Target: CheC-like protein domain-containing protein, from *Tunicatimonas*; the sequence may be one domain of it: MNVLTSTEQKVAQEMINAGYTNAAQSFSGIAQQQVTIQTSTLEIATESSDQLNLAKEGDLRLVTTEIMGEMKGKSYLLLNESECEAIYQACLPPGGSAESRKVMGEAVIKEIDNIISAAVITEFSNRFQVSIFGDVPYLFDGPEAEISRIIQADFADNAETGCYLFANTYFAFENNTKLQPQFFWKLPSDFLQRIKEYAQKASAVS

Starting binder, a 73-residue minibinder: MSEKSKEMLRAALEAAIKLLAGGVEEIDEALEKAREDPDSEDSREDIEFIITFKPMMRRLFLKRMEEIERRLQ

The predicted pose of the binder on its target:
Amino acid sequence: MNVLTSTEQKVAQEMINAGYTNAAQSFSGIAQQQVTIQTSTLEIATESSDQLNLAKEGDLRLVTTEIMGEMKGKSYLLLNESECEAIYQACLPPGGSAESRKVMGEAVIKEIDNIISAAVITEFSNRFQVSIFGDVPYLFDGPEAEISRIIQADFADNAETGCYLFANTYFAFENNTKLQPQFFWKLPSDFLQRIKEYAQKASAVS
Amino acid sequence: MSEKSKEMLRAALEAAIKLLAGGVEEIDEALEKAREDPDSEDSREDIEFIITFKPMMRRLFLKRMEEIERRLQ
Repeated sequence: MNVLTSTEQKVAQEMINAGYTNAAQSFSGIAQQQVTIQTSTLEIATESSDQLNLAKEGDLRLVTTEIMGEMKGKSYLLLNESECEAIYQACLPPGGSAESRKVMGEAVIKEIDNIISAAVITEFSNRFQVSIFGDVPYLFDGPEAEISRIIQADFADNAETGCYLFANTYFAFENNTKLQPQFFWKLPSDFLQRIKEYAQKASAVS
Repeated sequence: MSEKSKEMLRAALEAAIKLLAGGVEEIDEALEKAREDPDSEDSREDIEFIITFKPMMRRLFLKRMEEIERRLQ
């Protein structure tokens, strides 16, 4: 299994950060306030079972986006109920029954996933020069155990060794509300090689 | 623009259209349900809530699709 050098790791990190930075502008439009999206240090794994750590409890919302085209993959946005409610407070008008707020809120959460996943996929597309796009997001809701099983099944359903990107993701709003959703990626096994090749080209052009 | 790049942008546009159509359908179904019991205070609040929300979401979706279409030019 290939391991990234420190320089190559920084390239992968910068690629993800660029996507999240671009997504934050569109997210700010939905929330009608400044929103920033930051990540912790990116953790890259080649074995799924040891790296999946859901740091969330209770009823969860999982939004997935499949990467289609010349590079396959999948993104995962994971929120707990309090994080969803904070997003609803920021993005929905006041009022509405619990049922109506859930329906409208889930539409917002799917759009947020689409904004973030599309921005990162665009960075992959441009830097790797591959024709890819994100498919229509799918939303699951349920207890942690069921959501964990869905993710574990996705991670196990791979004919080749995968590459998995994990980081803590931080949404920060103007009112000092801070959320820590999980946003992680399942990518094809050749992703590490694509990073290495991009990093070489980038250093040569300087 | 390369043909692969144009193909990707068309696929992205198609996905964005499907997301909007699905979201609008869900919003319209919620509005239709609220209108089935119009005398309820909860239903009146839901109607006002959904009517306020729907055009905001449509503008955001349409703005994204417009950006993709512009890049296809």

Every structure here is computed, and the effect of each sequence change is inferred from how a structure prediction model rates the interface, not from a measurement.

## Variant 1: Leu19Val and Met57Ile

Leu19Val, in the binder's helix 1, is combined with Met57Ile, in helix 2. The pair is predicted to impair binding, so the starting sequence remains the parent sequence. Both swaps exchange one hydrophobic side chain for another, and valine is smaller than leucine. The model finds no reliable placement for the binder before or after, so there are no contacts to explain the drop, and the two swaps cannot be told apart.

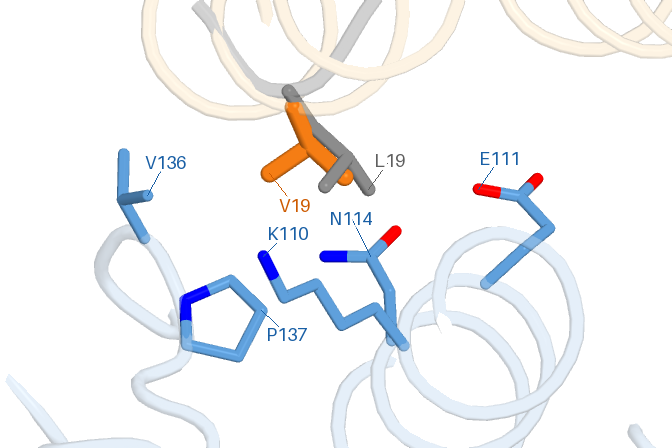
Close-up of Leu19Val, with the old side chain in gray, the new one in orange and target residues Lys110, Glu111, Asn114, Val136 and Pro137 in blue. The close-ups each come from a single predicted structure, whose polar contacts are dashed; the discussion ignores those that don't recur across predictions.

## Variant 2: Ala30Met and Asp46Asn

Ala30Met lengthens a hydrophobic side chain in helix 1, while Asp46Asn removes a negative charge from helix 2. Together they come out behind in the prediction, and neither is kept. The binder's position on the target is still unsettled in both versions, so the contacts offer no explanation. Either swap, or both, could be responsible.

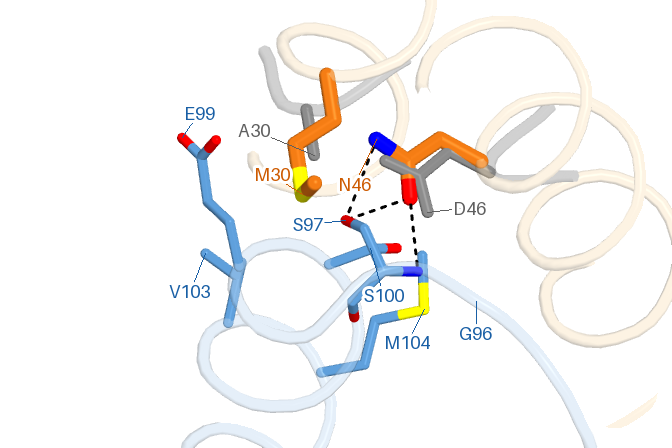
Close-up of Asp46Asn and Ala30Met, with target residues Gly96, Ser97, Glu99, Ser100, Val103 and Met104.

## Variant 3: Phe49Asn

This single swap, in helix 2, replaces a large aromatic side chain with a small polar one. Predicted affinity is lower, and Phe49 stays. With no dependable pose on either side of the comparison, the cause can't be read from contacts. A loss of hydrophobic surface is a reasonable guess, since asparagine offers much less of it than phenylalanine.

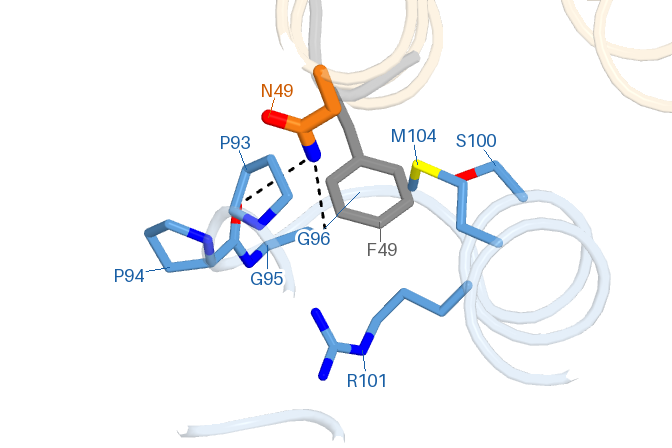
Close-up of Phe49Asn, with target residues Pro93, Pro94, Gly95, Gly96, Ser100, Arg101 and Met104.

## Variant 4: Gly23Ile and Ala30Glu

Both swaps fall in helix 1: Gly23Ile adds a branched hydrophobic side chain, and Ala30Glu adds a longer, charged one. The modelled interaction gets much stronger, and both swaps are carried into the new parent sequence. The binder now has a defined position. Ile23 rests against the target's Ala107, and Glu30 lies along the target's Val103 and Met104, although it also sits near Glu99, which has the same charge. The added hydrophobic contact at position 23 probably helps, but the pair was tested only together, so the gain can't be divided between them.

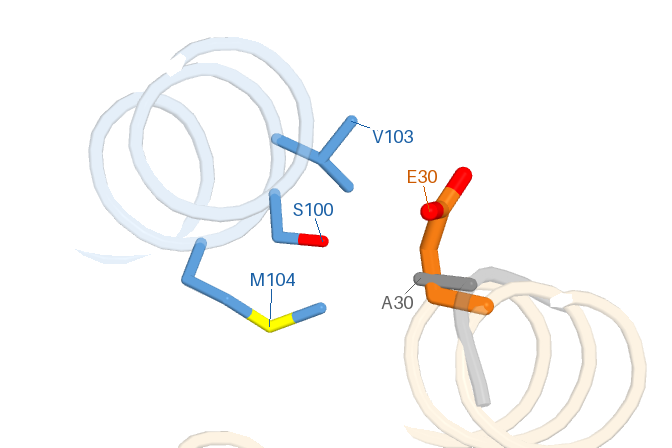
Close-up of Ala30Glu, with target residues Ser100, Val103 and Met104.

## Variant 5: Glu26Leu

Glu26Leu replaces a charged side chain in helix 1 with a hydrophobic one. It is expected to hurt binding, so Glu26 is retained. In the parent sequence Glu26 makes only slight contact with the target's Lys110; Leu26 instead lies against the target's Val103. The new hydrophobic contact evidently does not pay for the change, perhaps because the negative charge suits nearby Lys110.

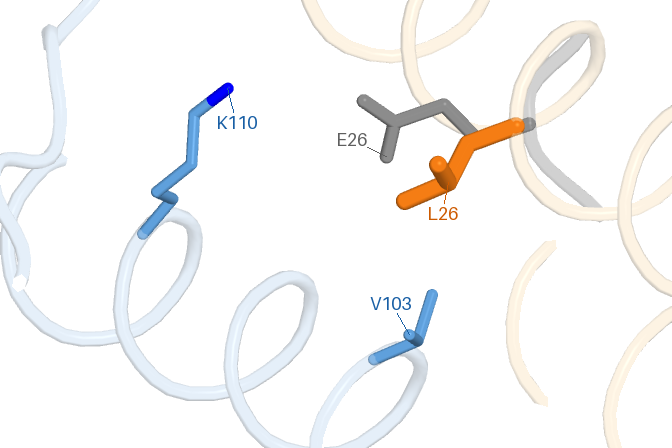
Close-up of Glu26Leu, with target residues Val103 and Lys110.

## Variant 6: Ala12Gln

In helix 1, Ala12Gln swaps a small side chain for a longer, polar one. Predicted affinity is higher, and Gln12 joins the parent sequence. Ala12 had only a glancing contact with the target's Phe133, whereas Gln12 hydrogen-bonds to the backbone of the target's Ala118 and to Thr122. Nearby, the binder's Lys4 now contacts Val130, Ser5 hydrogen-bonds to Asn126 and Glu7 to Ser131, while Met8 loses Ile132. Glutamine's ability to hydrogen-bond where alanine's side chain cannot is the likely reason.

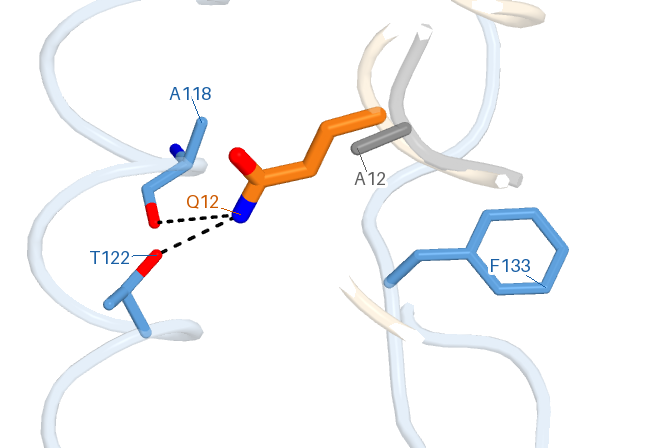
Close-up of Ala12Gln, with target residues Ala118, Thr122 and Phe133.

## Variant 7: Gly22His and Met56Ile

Gly22His puts a bulky ring into helix 1, and Met56Ile puts a branched side chain into helix 2. The modelled interaction gets much weaker, and the parent sequence is unchanged. His22 gains little more than a brush with the target's Val136. At position 56, methionine's contact with the target's Pro93 disappears when isoleucine takes its place. That loss may contribute, but the two effects are not separated.

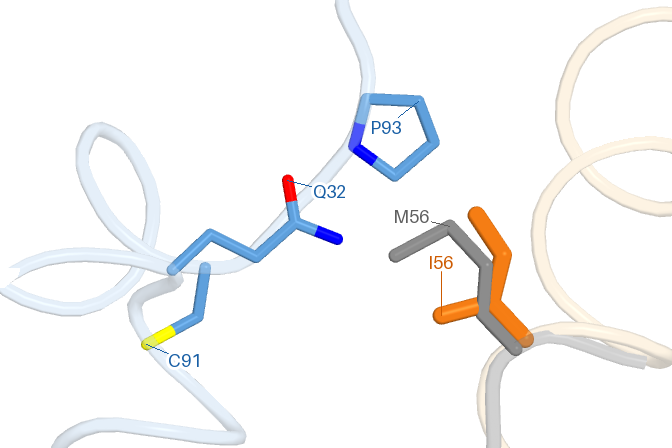
Close-up of Met56Ile, with target residues Gln32, Cys91 and Pro93.

## Variant 8: Ser5Glu and Leu19Val

Two helix 1 positions change here: Ser5Glu introduces a negative charge, and Leu19Val shortens a hydrophobic side chain. The variant comes out far behind in the prediction, and both swaps are dropped. Ser5 gives up its hydrogen bond to the target's Asn126, and Glu5 finds no stable partner. Val19 keeps contact with the target's Asn114, Val136 and Pro137 but no longer reaches Lys110, which fits its smaller size. Contacts made by the binder's Glu7, Met8 and Met57 also go, so the damage can't be assigned to one swap.

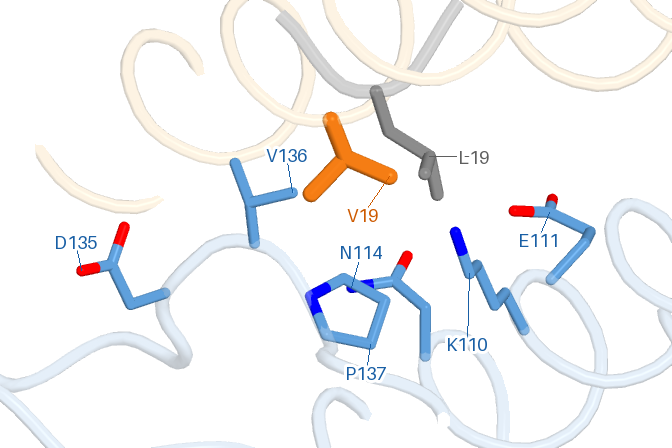
Close-up of Leu19Val, with target residues Lys110, Glu111, Asn114, Asp135, Val136 and Pro137.

## Variant 9: Glu26Leu

Glu26Leu returns, now alongside Gln12. Once more it is predicted to impair binding, and Glu26 stays. In this parent sequence Glu26 forms a salt bridge with the target's Lys110; Leu26 trades it for contact with the target's Val103. Losing that pairing of opposite charges probably costs more than the hydrophobic contact returns. Two contacts elsewhere also vanish: Ser5 with Asn126 and Met57 with Val108.

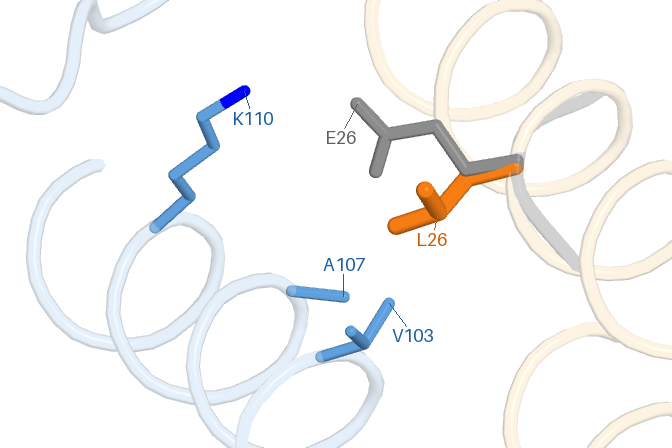
Close-up of Glu26Leu, with target residues Val103, Ala107 and Lys110.

## Variant 10: Gln12Ile and Leu60Phe

Gln12Ile makes a polar helix 1 position hydrophobic, and Leu60Phe enlarges a hydrophobic side chain in helix 2. Predicted affinity is lower, so Gln12 and Leu60 remain. Ile12 touches the target's Ala118 but cannot replace glutamine's hydrogen bonds to the Ala118 backbone and Thr122. At position 60, leucine and phenylalanine both contact the target's Ile30. The lost hydrogen bonds are the more visible change, though Leu60Phe may also matter.

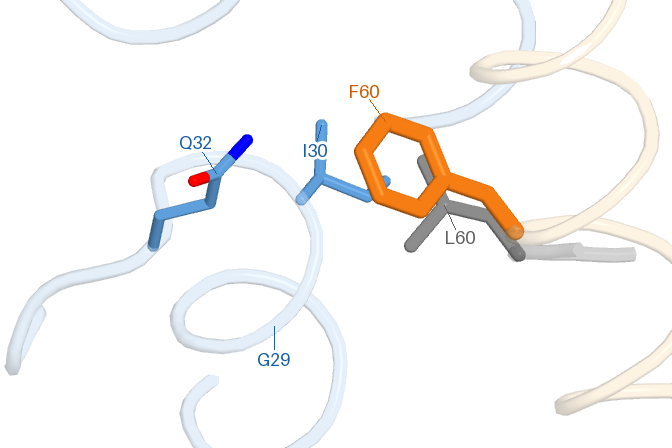
Close-up of Leu60Phe, with target residues Gly29, Ile30 and Gln32.

## Variant 11: Glu7His and Ile27Asp

Glu7His removes a negative charge near the start of helix 1, and Ile27Asp adds one farther along. This pair is expected to hurt binding badly, and the parent sequence stands. Before the change, Glu7 hydrogen-bonds to the target's Ser131 and Ile27 contacts the target's Met104. Afterward, the model no longer places the binder with any assurance. A charged aspartate is a poor match for hydrophobic Met104, a likely part of the problem, but the share due to Glu7His is unknown.

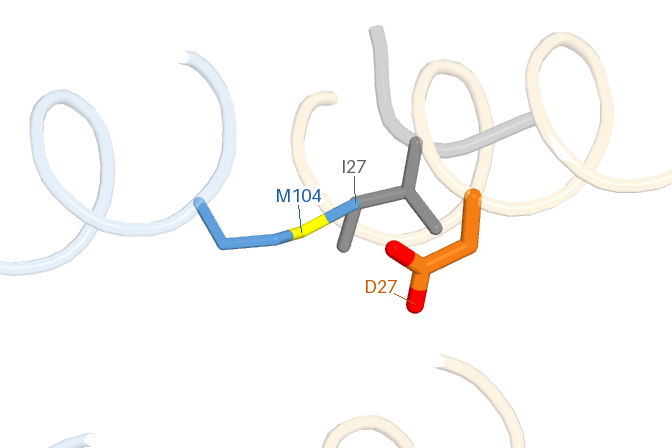
Close-up of Ile27Asp, with target residue Met104.

## Variant 12: Phe53Ser

Phe53Ser replaces a large aromatic side chain in helix 2 with a small polar one. The modelled interaction becomes much weaker, and Phe53 is kept. Phenylalanine contacts the target's Leu92, Pro93, Met104 and Val108; serine retains only Pro93. Losing so much hydrophobic surface is the probable cause. New contacts by the binder's Met8, Ala15 and Met56 do not make up for it, and those of Lys4, Ser5 and Glu7 near the start of helix 1 are lost.

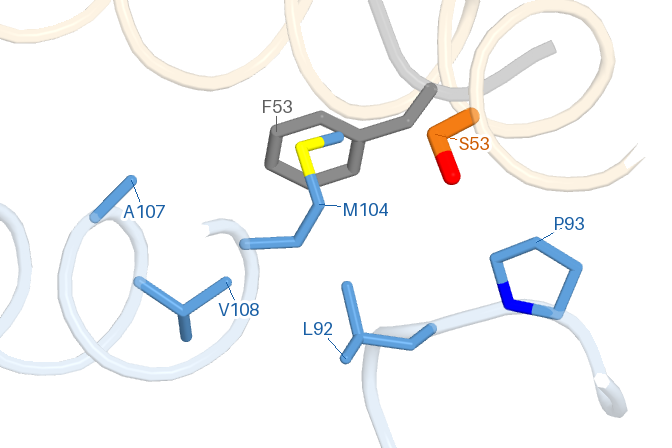
Close-up of Phe53Ser, with target residues Leu92, Pro93, Met104, Ala107 and Val108.

## Variant 13: Phe53Leu

The same position now receives leucine, which is hydrophobic but smaller and not aromatic. Predicted affinity is again much lower, and Phe53 stays. Leu53 still meets the target's Leu92, Pro93 and Met104, but not Val108. Hydrophobic character alone therefore seems insufficient, and phenylalanine's greater size may be what matters. Contacts also shift in helix 1, where Glu7 loses its hydrogen bond to the target's Ser131.

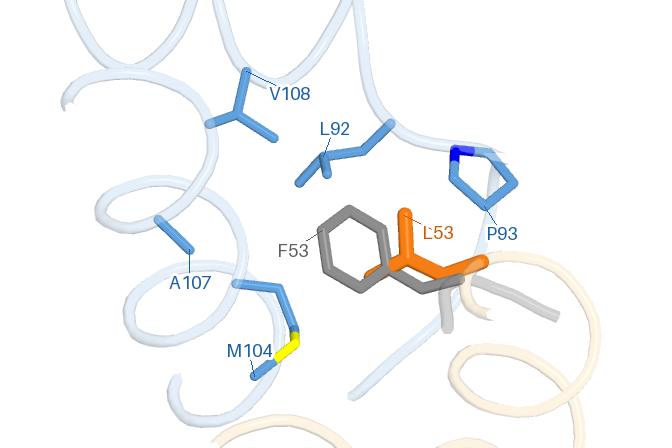
Close-up of Phe53Leu, with target residues Leu92, Pro93, Met104, Ala107 and Val108.

## Variant 14: Phe49Leu and Phe53Asp

Two helix 2 aromatics change at once: Phe49Leu keeps a hydrophobic side chain, while Phe53Asp introduces a charge. The pair is predicted to impair binding severely, and both phenylalanines are retained. In the parent sequence Phe49 spans the target's Leu92, Pro93, Gly95, Gly96, Ser100, Arg101 and Met104, next to the patch covered by Phe53. With both replaced, no trustworthy pose remains. Losing two aromatic side chains from a largely hydrophobic area is a plausible cause, but their separate contributions are not resolved.

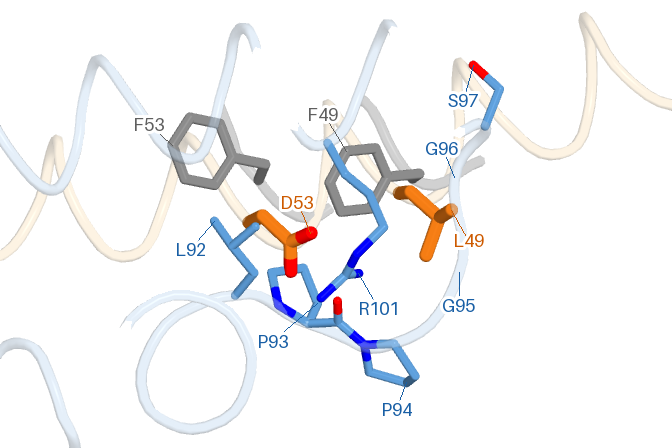
Close-up of Phe49Leu and Phe53Asp, with the variant laid onto the earlier design's pose and target residues Leu92, Pro93, Pro94, Gly95, Gly96, Ser97 and Arg101.

## Variant 15: Ala15Gln and Met57Ile

Ala15Gln lengthens a helix 1 side chain and makes it polar; Met57Ile revisits a hydrophobic position in helix 2. Together they come out ahead in the prediction, and both enter the parent sequence. Ala15 only grazes the target's Gly134 and Val136, while Gln15 hydrogen-bonds to Asn114 and to the backbone of Asp135, and also contacts Val136. Ile57 loses methionine's contacts with the target's Ala107 and Val108, and the binder's Arg64 drops contacts with Asn114 and Ile115. The new hydrogen bonds probably outweigh these losses, though Ala15Gln was not tested alone.

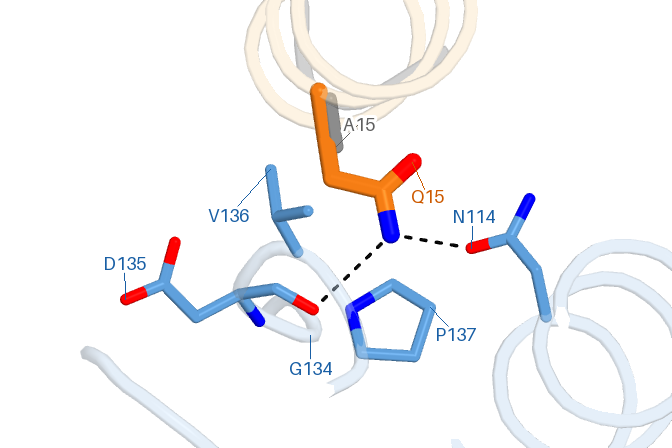
Close-up of Ala15Gln, with target residues Asn114, Gly134, Asp135, Val136 and Pro137.

## The best design

The best-ranked sequence carries Ala12Gln, Ala15Gln, Gly23Ile, Ala30Glu and Met57Ile, and its predicted binding is far better than the starting binder's.

Final binder: MSEKSKEMLRAQLEQAIKLLAGIVEEIDEELEKAREDPDSEDSREDIEFIITFKPMIRRLFLKRMEEIERRLQ

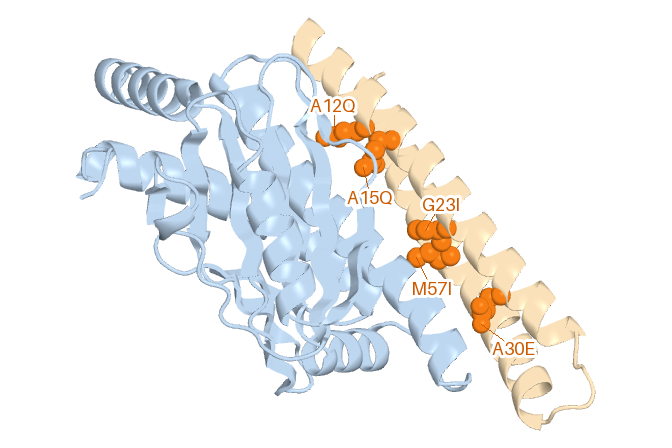
The whole final complex, with the target in pale blue, the binder in pale orange and the side chains that differ from the start as orange spheres.

## What this target wants from a binder

The predictions favor a helix 2 that presents large aromatics to the target's hydrophobic patch around Leu92, Pro93 and Met104. Phe53 has the clearest support: serine and leucine each fail there alone. Phe49 also looks important, although asparagine was tried before a pose was established and leucine only beside another swap.

Helix 1 needs a mixture. Position 12 favors glutamine over alanine, with hydrogen bonds to the Ala118 backbone and Thr122. Glutamine at 15 is promising near Asn114 and Asp135, but its evidence comes from a pair. Position 26 favors glutamate, opposite Lys110; leucine loses there twice. Hydrophobic side chains suit positions 19, 23 and 27, with leucine preferable to valine at 19 as far as paired swaps can show. Glu30 belongs to a successful pair despite its proximity to Glu99, so its own value is uncertain, as is that of Ile57, which appears in one losing pair and one winning pair.

What to avoid, on these predictions, is shrinking or charging the aromatic positions in helix 2, or trading helix 1's polar contacts for hydrophobic ones.